# A nanobody against a DUF4426 protein, mutation by mutation

Our target is a DUF4426 domain-containing protein from Betaproteobacteria: MPRLISRSLALLALFALATSAPAAGNLAPQTSSQSSVTVKVTPQSLAGAEWAFELVFDTHTQDLKDEPLNSAVLVVDGGAPSAATDWKGDAPGGHHRKGVLRFKAPPGSAANVELRLKRPAESAPRVFRWQLR

Our starting binder is this nanobody: QVQLQESGGGLVQAGGSLRLSCAASRSLTGVLYLNWYRQPPGMQRELVATIGGTGSTLYADSVKGRFTISRDRARNTVYLQMNSLKPEDTGVYYCNAVVLSATPSGFADYWGQGTQVTVSS

Computed backbone of the complex, before any changes:
Amino acid sequence: MPRLISRSLALLALFALATSAPAAGNLAPQTSSQSSVTVKVTPQSLAGAEWAFELVFDTHTQDLKDEPLNSAVLVVDGGAPSAATDWKGDAPGGHHRKGVLRFKAPPGSAANVELRLKRPAESAPRVFRWQLR
Amino acid sequence: QVQLQESGGGLVQAGGSLRLSCAASRSLTGVLYLNWYRQPPGMQRELVATIGGTGSTLYADSVKGRFTISRDRARNTVYLQMNSLKPEDTGVYYCNAVVLSATPSGFADYWGQGTQVTVSS
């Protein structure tokens, strides 16, 4: 029976190899759908002095009046939350909004990145995660 | 750390008006949103209105056109003007502030004690 165990371990190794290619997907979009509002966050740049994230909000039922500059925090490697420094995007209102949110890059290298967004009328923040290493 | 105090509730006839006030015990540095919630008798608390840090507002469908949220930054106070009141507006009204925080979530909530609004037919 030890030969069957060896072949099962080979299948697990193939699964692990499939999950070990995150570098191409490190900046993959993260999506949160709840309360009839879908938010998609895509890192545009996580290099240099400023980090940039594209935010896209979509809904069928709400008038989107979020203030992203004042409602998002960046948490890197479990450190202290930091506020956004800039927002360039669609004006408040409507059922579809898109823009770019910027943060000052943290010092040193980063492994785990979280963007947390507190939406109006939602009791818990939405959390978007990327593992860079 | 921050105390919120509601006032202005009371008994009012249907079709009447009330203005609720919520005073903060100190300046709310890092305020993201100021909210009014209400809890109708025997029901769960529900959001009524939101005002963001830059003045953007959002209302529950049931109160649009009748209620107006506003903020006086100098007085650290948020208001809810309630016009054309209906019996279904009866409940305890709570003020809520959401701020940036060093907590694990990155946000902290502060709640007032509530003020009763009763609308008689």

The site is mostly loops, including the target's Lys65 to Ser71 and Lys118 to Ala121, with Ala72, Val73 and Arg116 on strands. Numbering runs sequentially along each chain, without an antibody scheme. Nothing here is measured in a lab: structures and outcomes alike are computed.

At the outset, the binder's CDR1 rests on target Asn70 and Ser71, CDR2 hydrogen-bonds to Glu67, and CDR3 meets Arg116 and Lys118. We compare each variant with the template, the best design so far. Mutations are always in the binder.

## S105M/D109Y

Once S105M/D109Y is introduced, the predicted interaction weakens sharply. In the template's CDR3, Ser105 hydrogen-bonds through its backbone to target Arg116, and Asp109 grazes Lys118. The variant has no reliable placement on the target. Added bulk or the lost negative charge could be responsible.

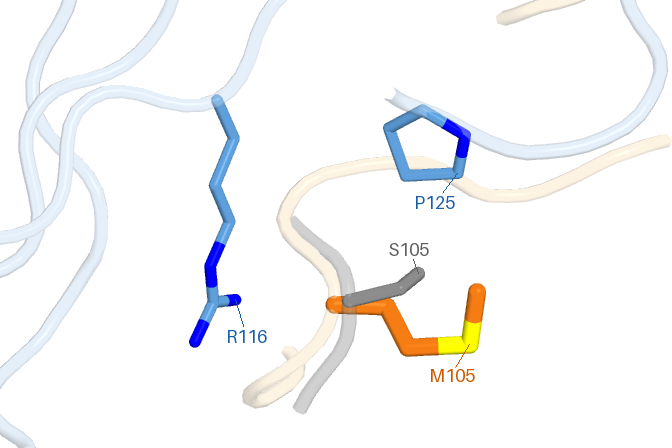
S105M laid onto the template's pose near Arg116 and Pro125, with the old side chain gray, the new one orange and target residues blue. These views use one predicted model apiece and draw its polar contacts as dashes; the text follows the consensus of the predictions, so the two can differ.

## L58I/V98F

As for L58I/V98F, the binder is predicted to bind better. In CDR2, Leu58 only brushes target Asp63, whereas isoleucine packs against Lys65 and Pro120. In CDR3, phenylalanine keeps valine's contact with Lys118. Lysine's long carbon chain plausibly suits both nonpolar replacements, though we cannot divide the credit. This becomes our template.

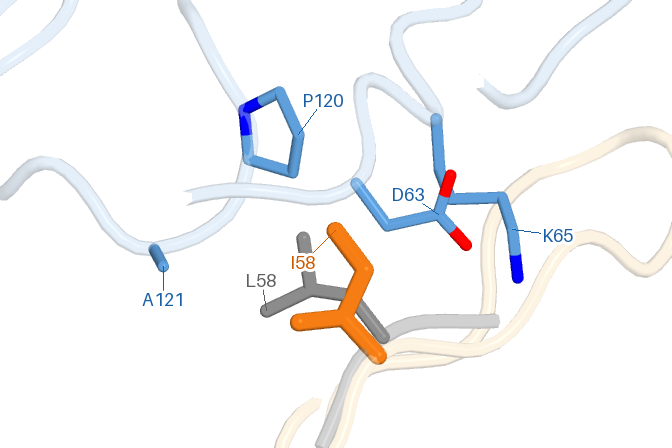
L58I with target Asp63, Lys65, Pro120 and Ala121.

## T103W

Following T103W, the modelled complex is much less stable. Thr103 in CDR3 hardly reaches target Pro81, while tryptophan lies against Gly79, Ala80 and Pro81. But next door, the binder's Pro104 loses its backbone hydrogen bond to Arg116. The big ring may gain its contacts by pulling the loop out of position.

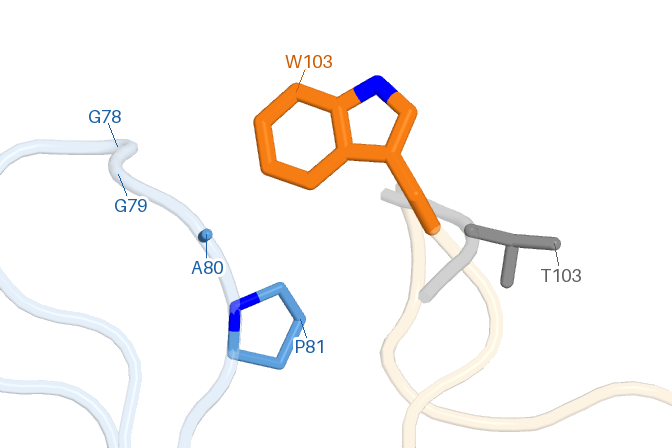
T103W beside target Gly78 through Pro81.

## S105V/F107Q

Next comes S105V/F107Q, and predicted binding worsens greatly. Both sit in CDR3: Ser105 bonds to target Arg116, and Phe107 spreads across Ser71, Val73, Arg116, Lys118 and Pro125. Now no dependable pose emerges. Polar glutamine is probably a poor substitute for that ring, but the branched valine may contribute too.

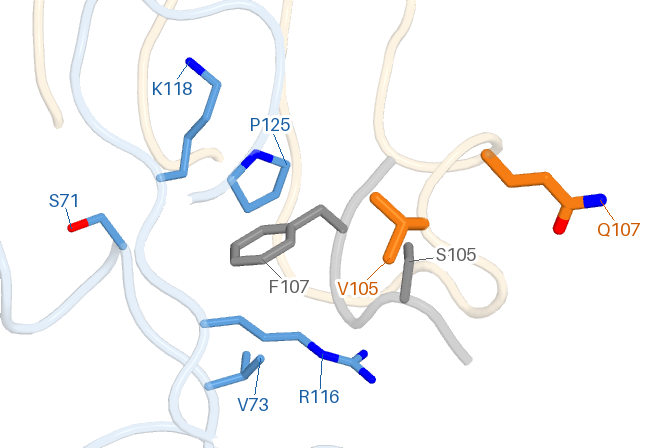
S105V/F107Q laid onto the template's pose, with target Ser71, Val73, Arg116, Lys118 and Pro125.

## G52A/S105P

With G52A/S105P, we expect a far poorer binder than the template. Gly52 in CDR2 just skims target Glu67, and Ser105 supplies its backbone bond to Arg116. Again the complex cannot be placed with confidence. Both mutations restrict the backbone, which could disturb either loop.

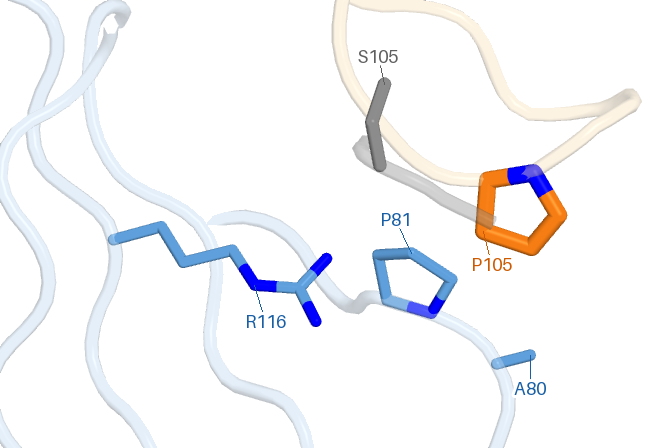
S105P laid onto the template's pose, near target Ala80, Pro81 and Arg116.

## F98G/G106A

The computed verdict on F98G/G106A: binding worsens. Glycine at 98 gives up the packing against target Lys118. Alanine at 106, also in CDR3, leans on Pro81, which glycine only grazes, and the binder's Asp109 gains a salt bridge to Lys118. Those gains apparently cannot offset the missing ring, a stiffer loop, or both.

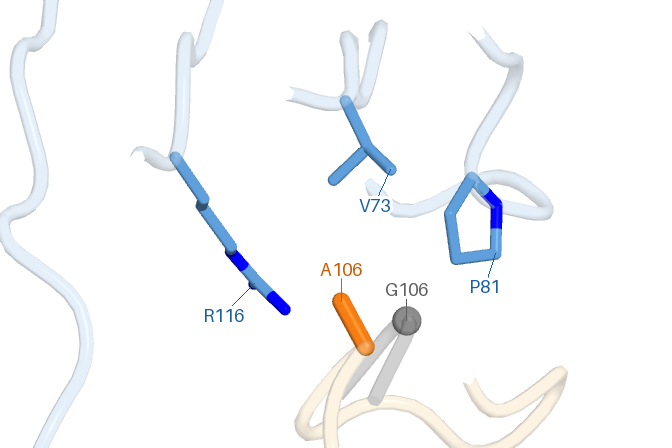
G106A with target Val73, Pro81 and Arg116.

## L32F/G55F

Once L32F/G55F is introduced, the predicted interaction strengthens. In CDR1, Leu32 contacts target Asn70, Ser71 and Lys118, while phenylalanine keeps only Asn70. Position 55 in CDR2 hardly meets Glu67 before or after. The gains lie elsewhere, with the binder's Tyr33 settling against Glu67 and Leu100 against Ser71. We carry both mutations forward.

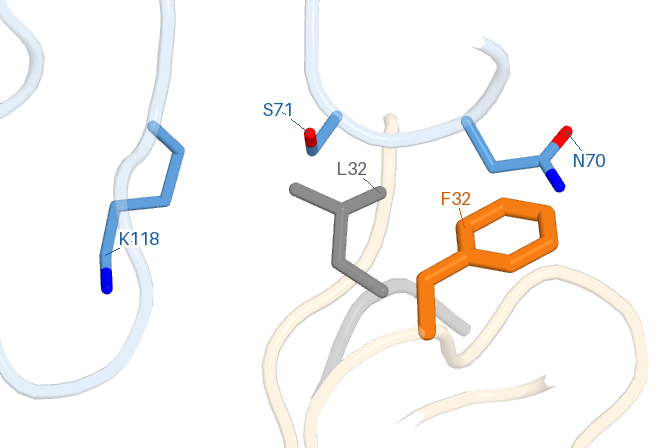
L32F with target Asn70, Ser71 and Lys118.

## F55G

As for F55G, the binder is expected to bind about as well as before. Either residue only skims target Glu67, so the preceding gain seems to belong to L32F. The new Tyr33 and Leu100 contacts disappear at no evident cost, making them a weak explanation for that gain. The template keeps Phe55.

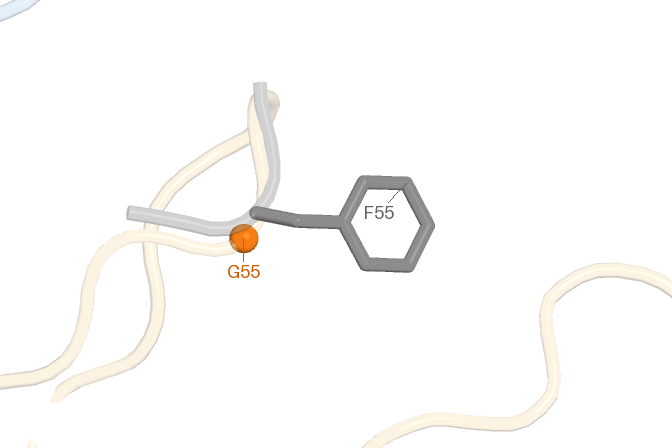
F55G, with no target residue close enough to be drawn.

## Y33M/L100D

Following Y33M/L100D, the complex is predicted to be far less stable. Tyr33 in CDR1 hydrogen-bonds to the backbone of target Glu67 and packs against Ser71 and Lys118 through Pro120. Leu100 in CDR3 covers Asn70 and Ser71. The variant finds no convincing pose. Methionine lacks tyrosine's ring and hydroxyl, and aspartate puts charge into a packing contact; either could be costly.

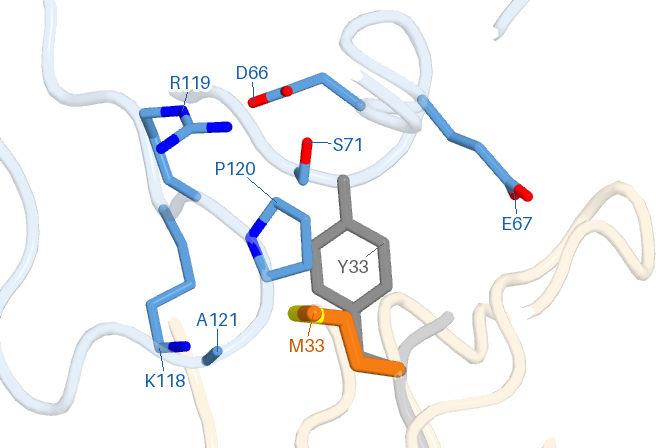
Y33M laid onto the template's pose, with target Asp66, Glu67, Ser71 and Lys118 through Ala121.

## G106N

Now consider G106N, where predicted binding falls steeply. Gly106 makes only glancing contact with target Val73, Pro81 and Arg116, yet asparagine alone leaves the binder without a reliable pose. I infer that CDR3 needs glycine's small size or backbone freedom here, which also fits the earlier alanine variant.

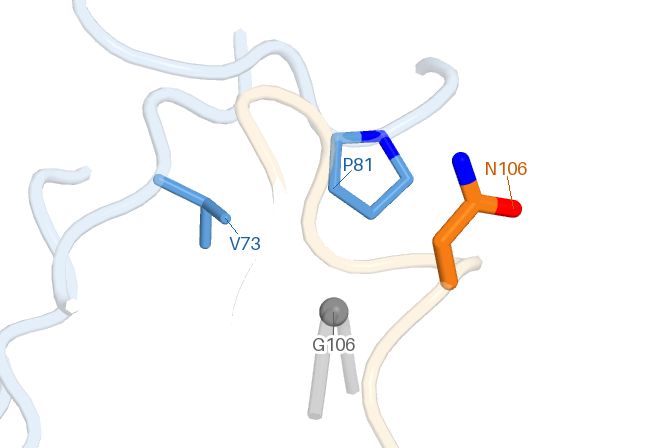
G106N laid onto the template's pose, near target Val73 and Pro81.

## F32S/F107W

F32S/F107W gives a binder predicted to be on par with the template. Serine at 32 replaces packing on target Asn70 with a hydrogen bond to its backbone, and touches Ser71. Tryptophan at 107 covers the same patch as phenylalanine, from Ser71 through Val73 across to Arg116, Lys118 and Pro125. Another aromatic seems acceptable, although the mutations could offset each other. The template stays.

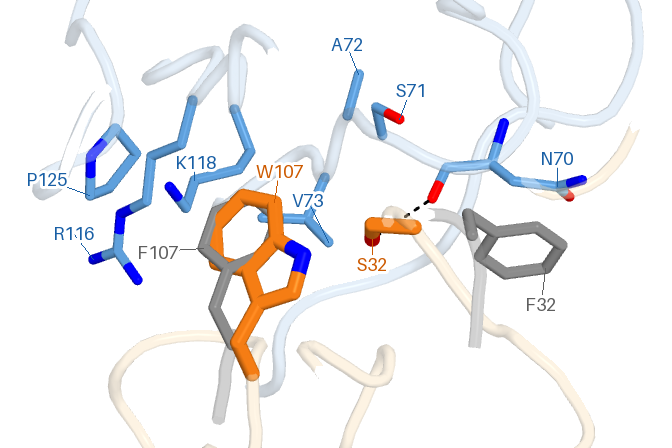
F32S/F107W with target Asn70 through Val73, Arg116, Lys118 and Pro125.

## G53P/F107L

The computed verdict on G53P/F107L: much worse binding. Gly53 in CDR2 makes a backbone hydrogen bond to target Glu67. Proline, which has no amide hydrogen, merely packs against Glu67 and Asn70. Of Phe107's broad patch, leucine retains only Pro125. Both losses plausibly matter.

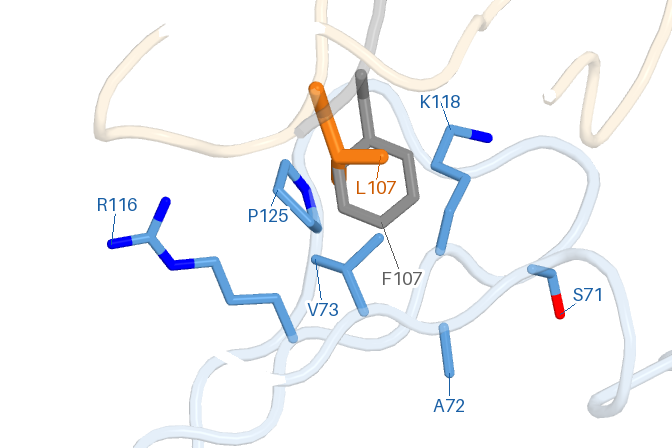
F107L with target Ser71 through Val73, Arg116, Lys118 and Pro125.

## T50W/L100T

Once T50W/L100T is introduced, the predicted interaction persists about unaltered. Thr50 in CDR2 just brushes target Pro120 and Ala121, while tryptophan packs on Lys65 and Pro120. At 100, threonine keeps Ser71 and trades Asn70 for Val73. These positions may be tolerant, or a gain may cancel a loss. We keep the template.

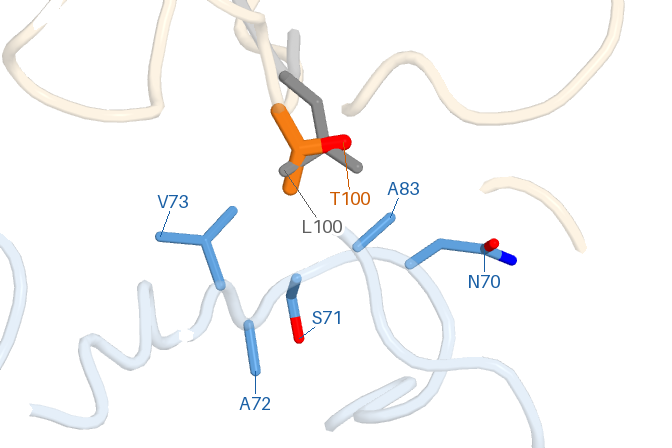
L100T with target Asn70 through Val73 and Ala83.

## F32L/T57Y

As for F32L/T57Y, we expect much poorer binding. Leucine at 32 regains target Ser71, but undoes an apparently helpful mutation. In CDR2, Thr57's backbone hydrogen bond to Lys65 dwindles to a faint touch with tyrosine. The binder's Tyr33 and Gly53 also lose their bonds to Glu67, and new bonds to the Lys118 and Lys65 backbones apparently do not compensate.

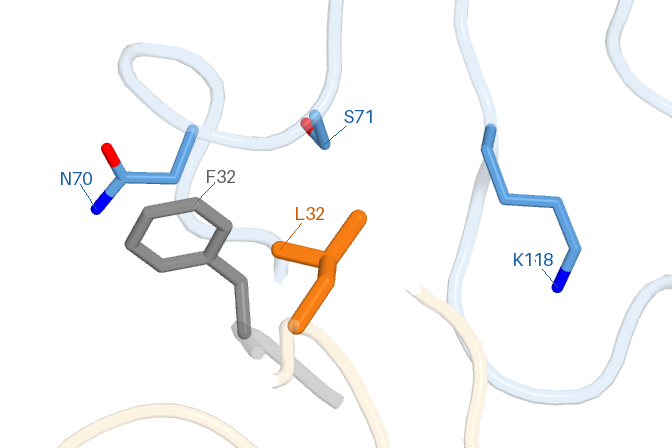
F32L with target Asn70, Ser71 and Lys118.

## F32G

Following F32G, the modelled complex is far more stable. Position 32 now scarcely reaches target Asn70, but the binder's Phe98 gains Ser71 and Leu100 gains Ala83, while Tyr33 lets go of Arg119. Perhaps glycine's flexibility lets the loops settle better. Size alone cannot explain it, since phenylalanine appears to beat the smaller leucine. This becomes the template.

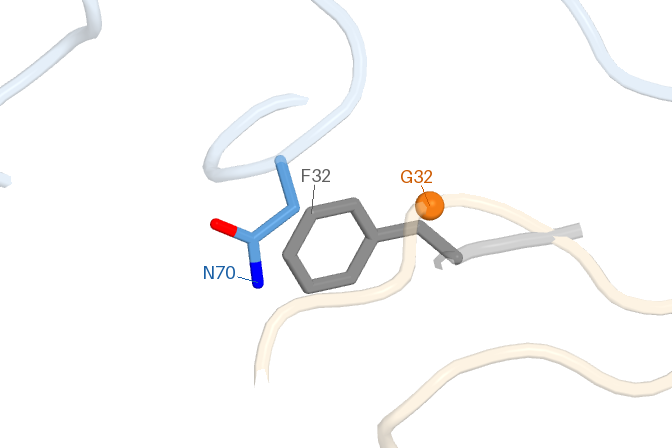
F32G beside target Asn70.

## S56L/F98T

We turn to S56L/F98T, and predicted binding worsens markedly. Ser56 in CDR2 rests on target Pro92, whereas leucine meets Lys65 instead. Threonine at 98 still reaches Lys118 but loses Ser71. The smaller side chain may leave a gap, though the leucine could share the blame.

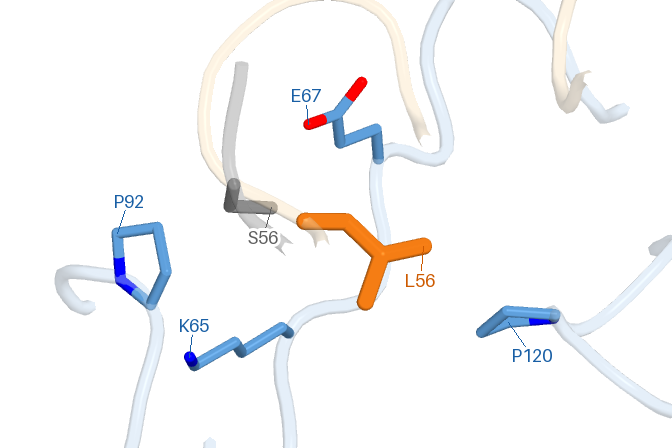
S56L with target Lys65, Glu67, Pro92 and Pro120.

## S56W

S56W is predicted to make a poorer binder than the template. Tryptophan leaves target Pro92, packs on Lys65, Glu67 and Pro120, and hydrogen-bonds to Glu67 and the Lys65 backbone. However, the binder's Ile58 loses Lys65, and Tyr33 swaps its Glu67 bond for bonds to Ser71 and Lys118. Bulk here seems to displace useful neighbors.

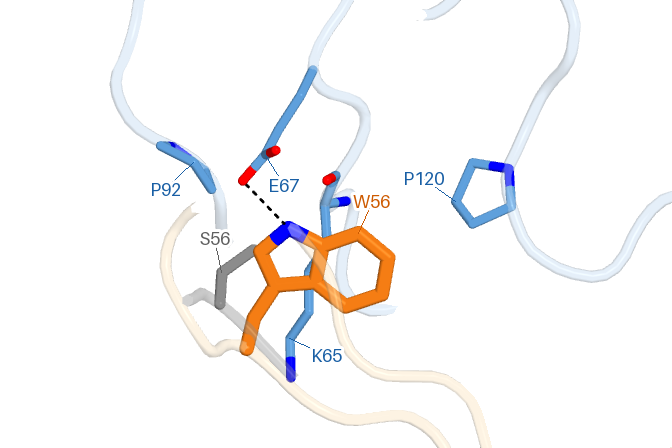
S56W with target Lys65, Glu67, Pro92 and Pro120.

## What this target asks of a binder

Our best design carries L32G/G55F/L58I/V98F. It has a confidently modelled interface and is predicted to bind far better than the start.

Here is its sequence: QVQLQESGGGLVQAGGSLRLSCAASRSLTGVGYLNWYRQPPGMQRELVATIGGTFSTIYADSVKGRFTISRDRARNTVYLQMNSLKPEDTGVYYCNAFVLSATPSGFADYWGQGTQVTVSS

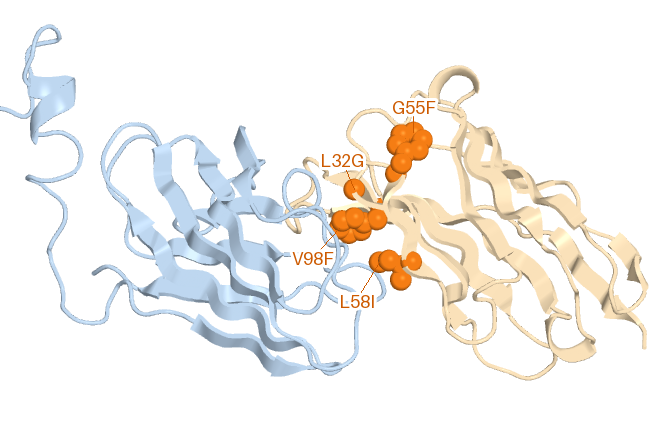
The final complex, with the target pale blue, the binder pale orange and side chains that differ from the start as orange spheres.

The predictions favor a binder that keeps its backbone hydrogen bonds: Gly53 and Thr54 to target Glu67, Thr57 to Lys65, and Pro104 and Ser105 to Arg116.

Between those anchors, they favor aromatic packing. The binder's Tyr33 covers target Ser71 and Pro120 while bonding to Glu67, Phe98 spans Ser71 and Lys118, and Phe107, or possibly tryptophan, lies across Val73, Arg116 and Pro125. Nonpolar Ile58, Leu100 and framework Leu47 meet target Lys65, Ala83 and Ala121, respectively. Much of this evidence comes from paired mutations, so individual preferences remain tentative.

Single mutations speak more clearly, favoring glycine at binder positions 32 and 106, disfavoring tryptophan at 56 and 103, and showing little preference between glycine and phenylalanine at 55. The paired results also caution against replacing Ser105, putting proline at 53 or charge at 100, and removing the rings at 33, 98 and 107. Above all, the predictions discourage adding contacts at the expense of the hydrogen bonds that hold these loops on the target.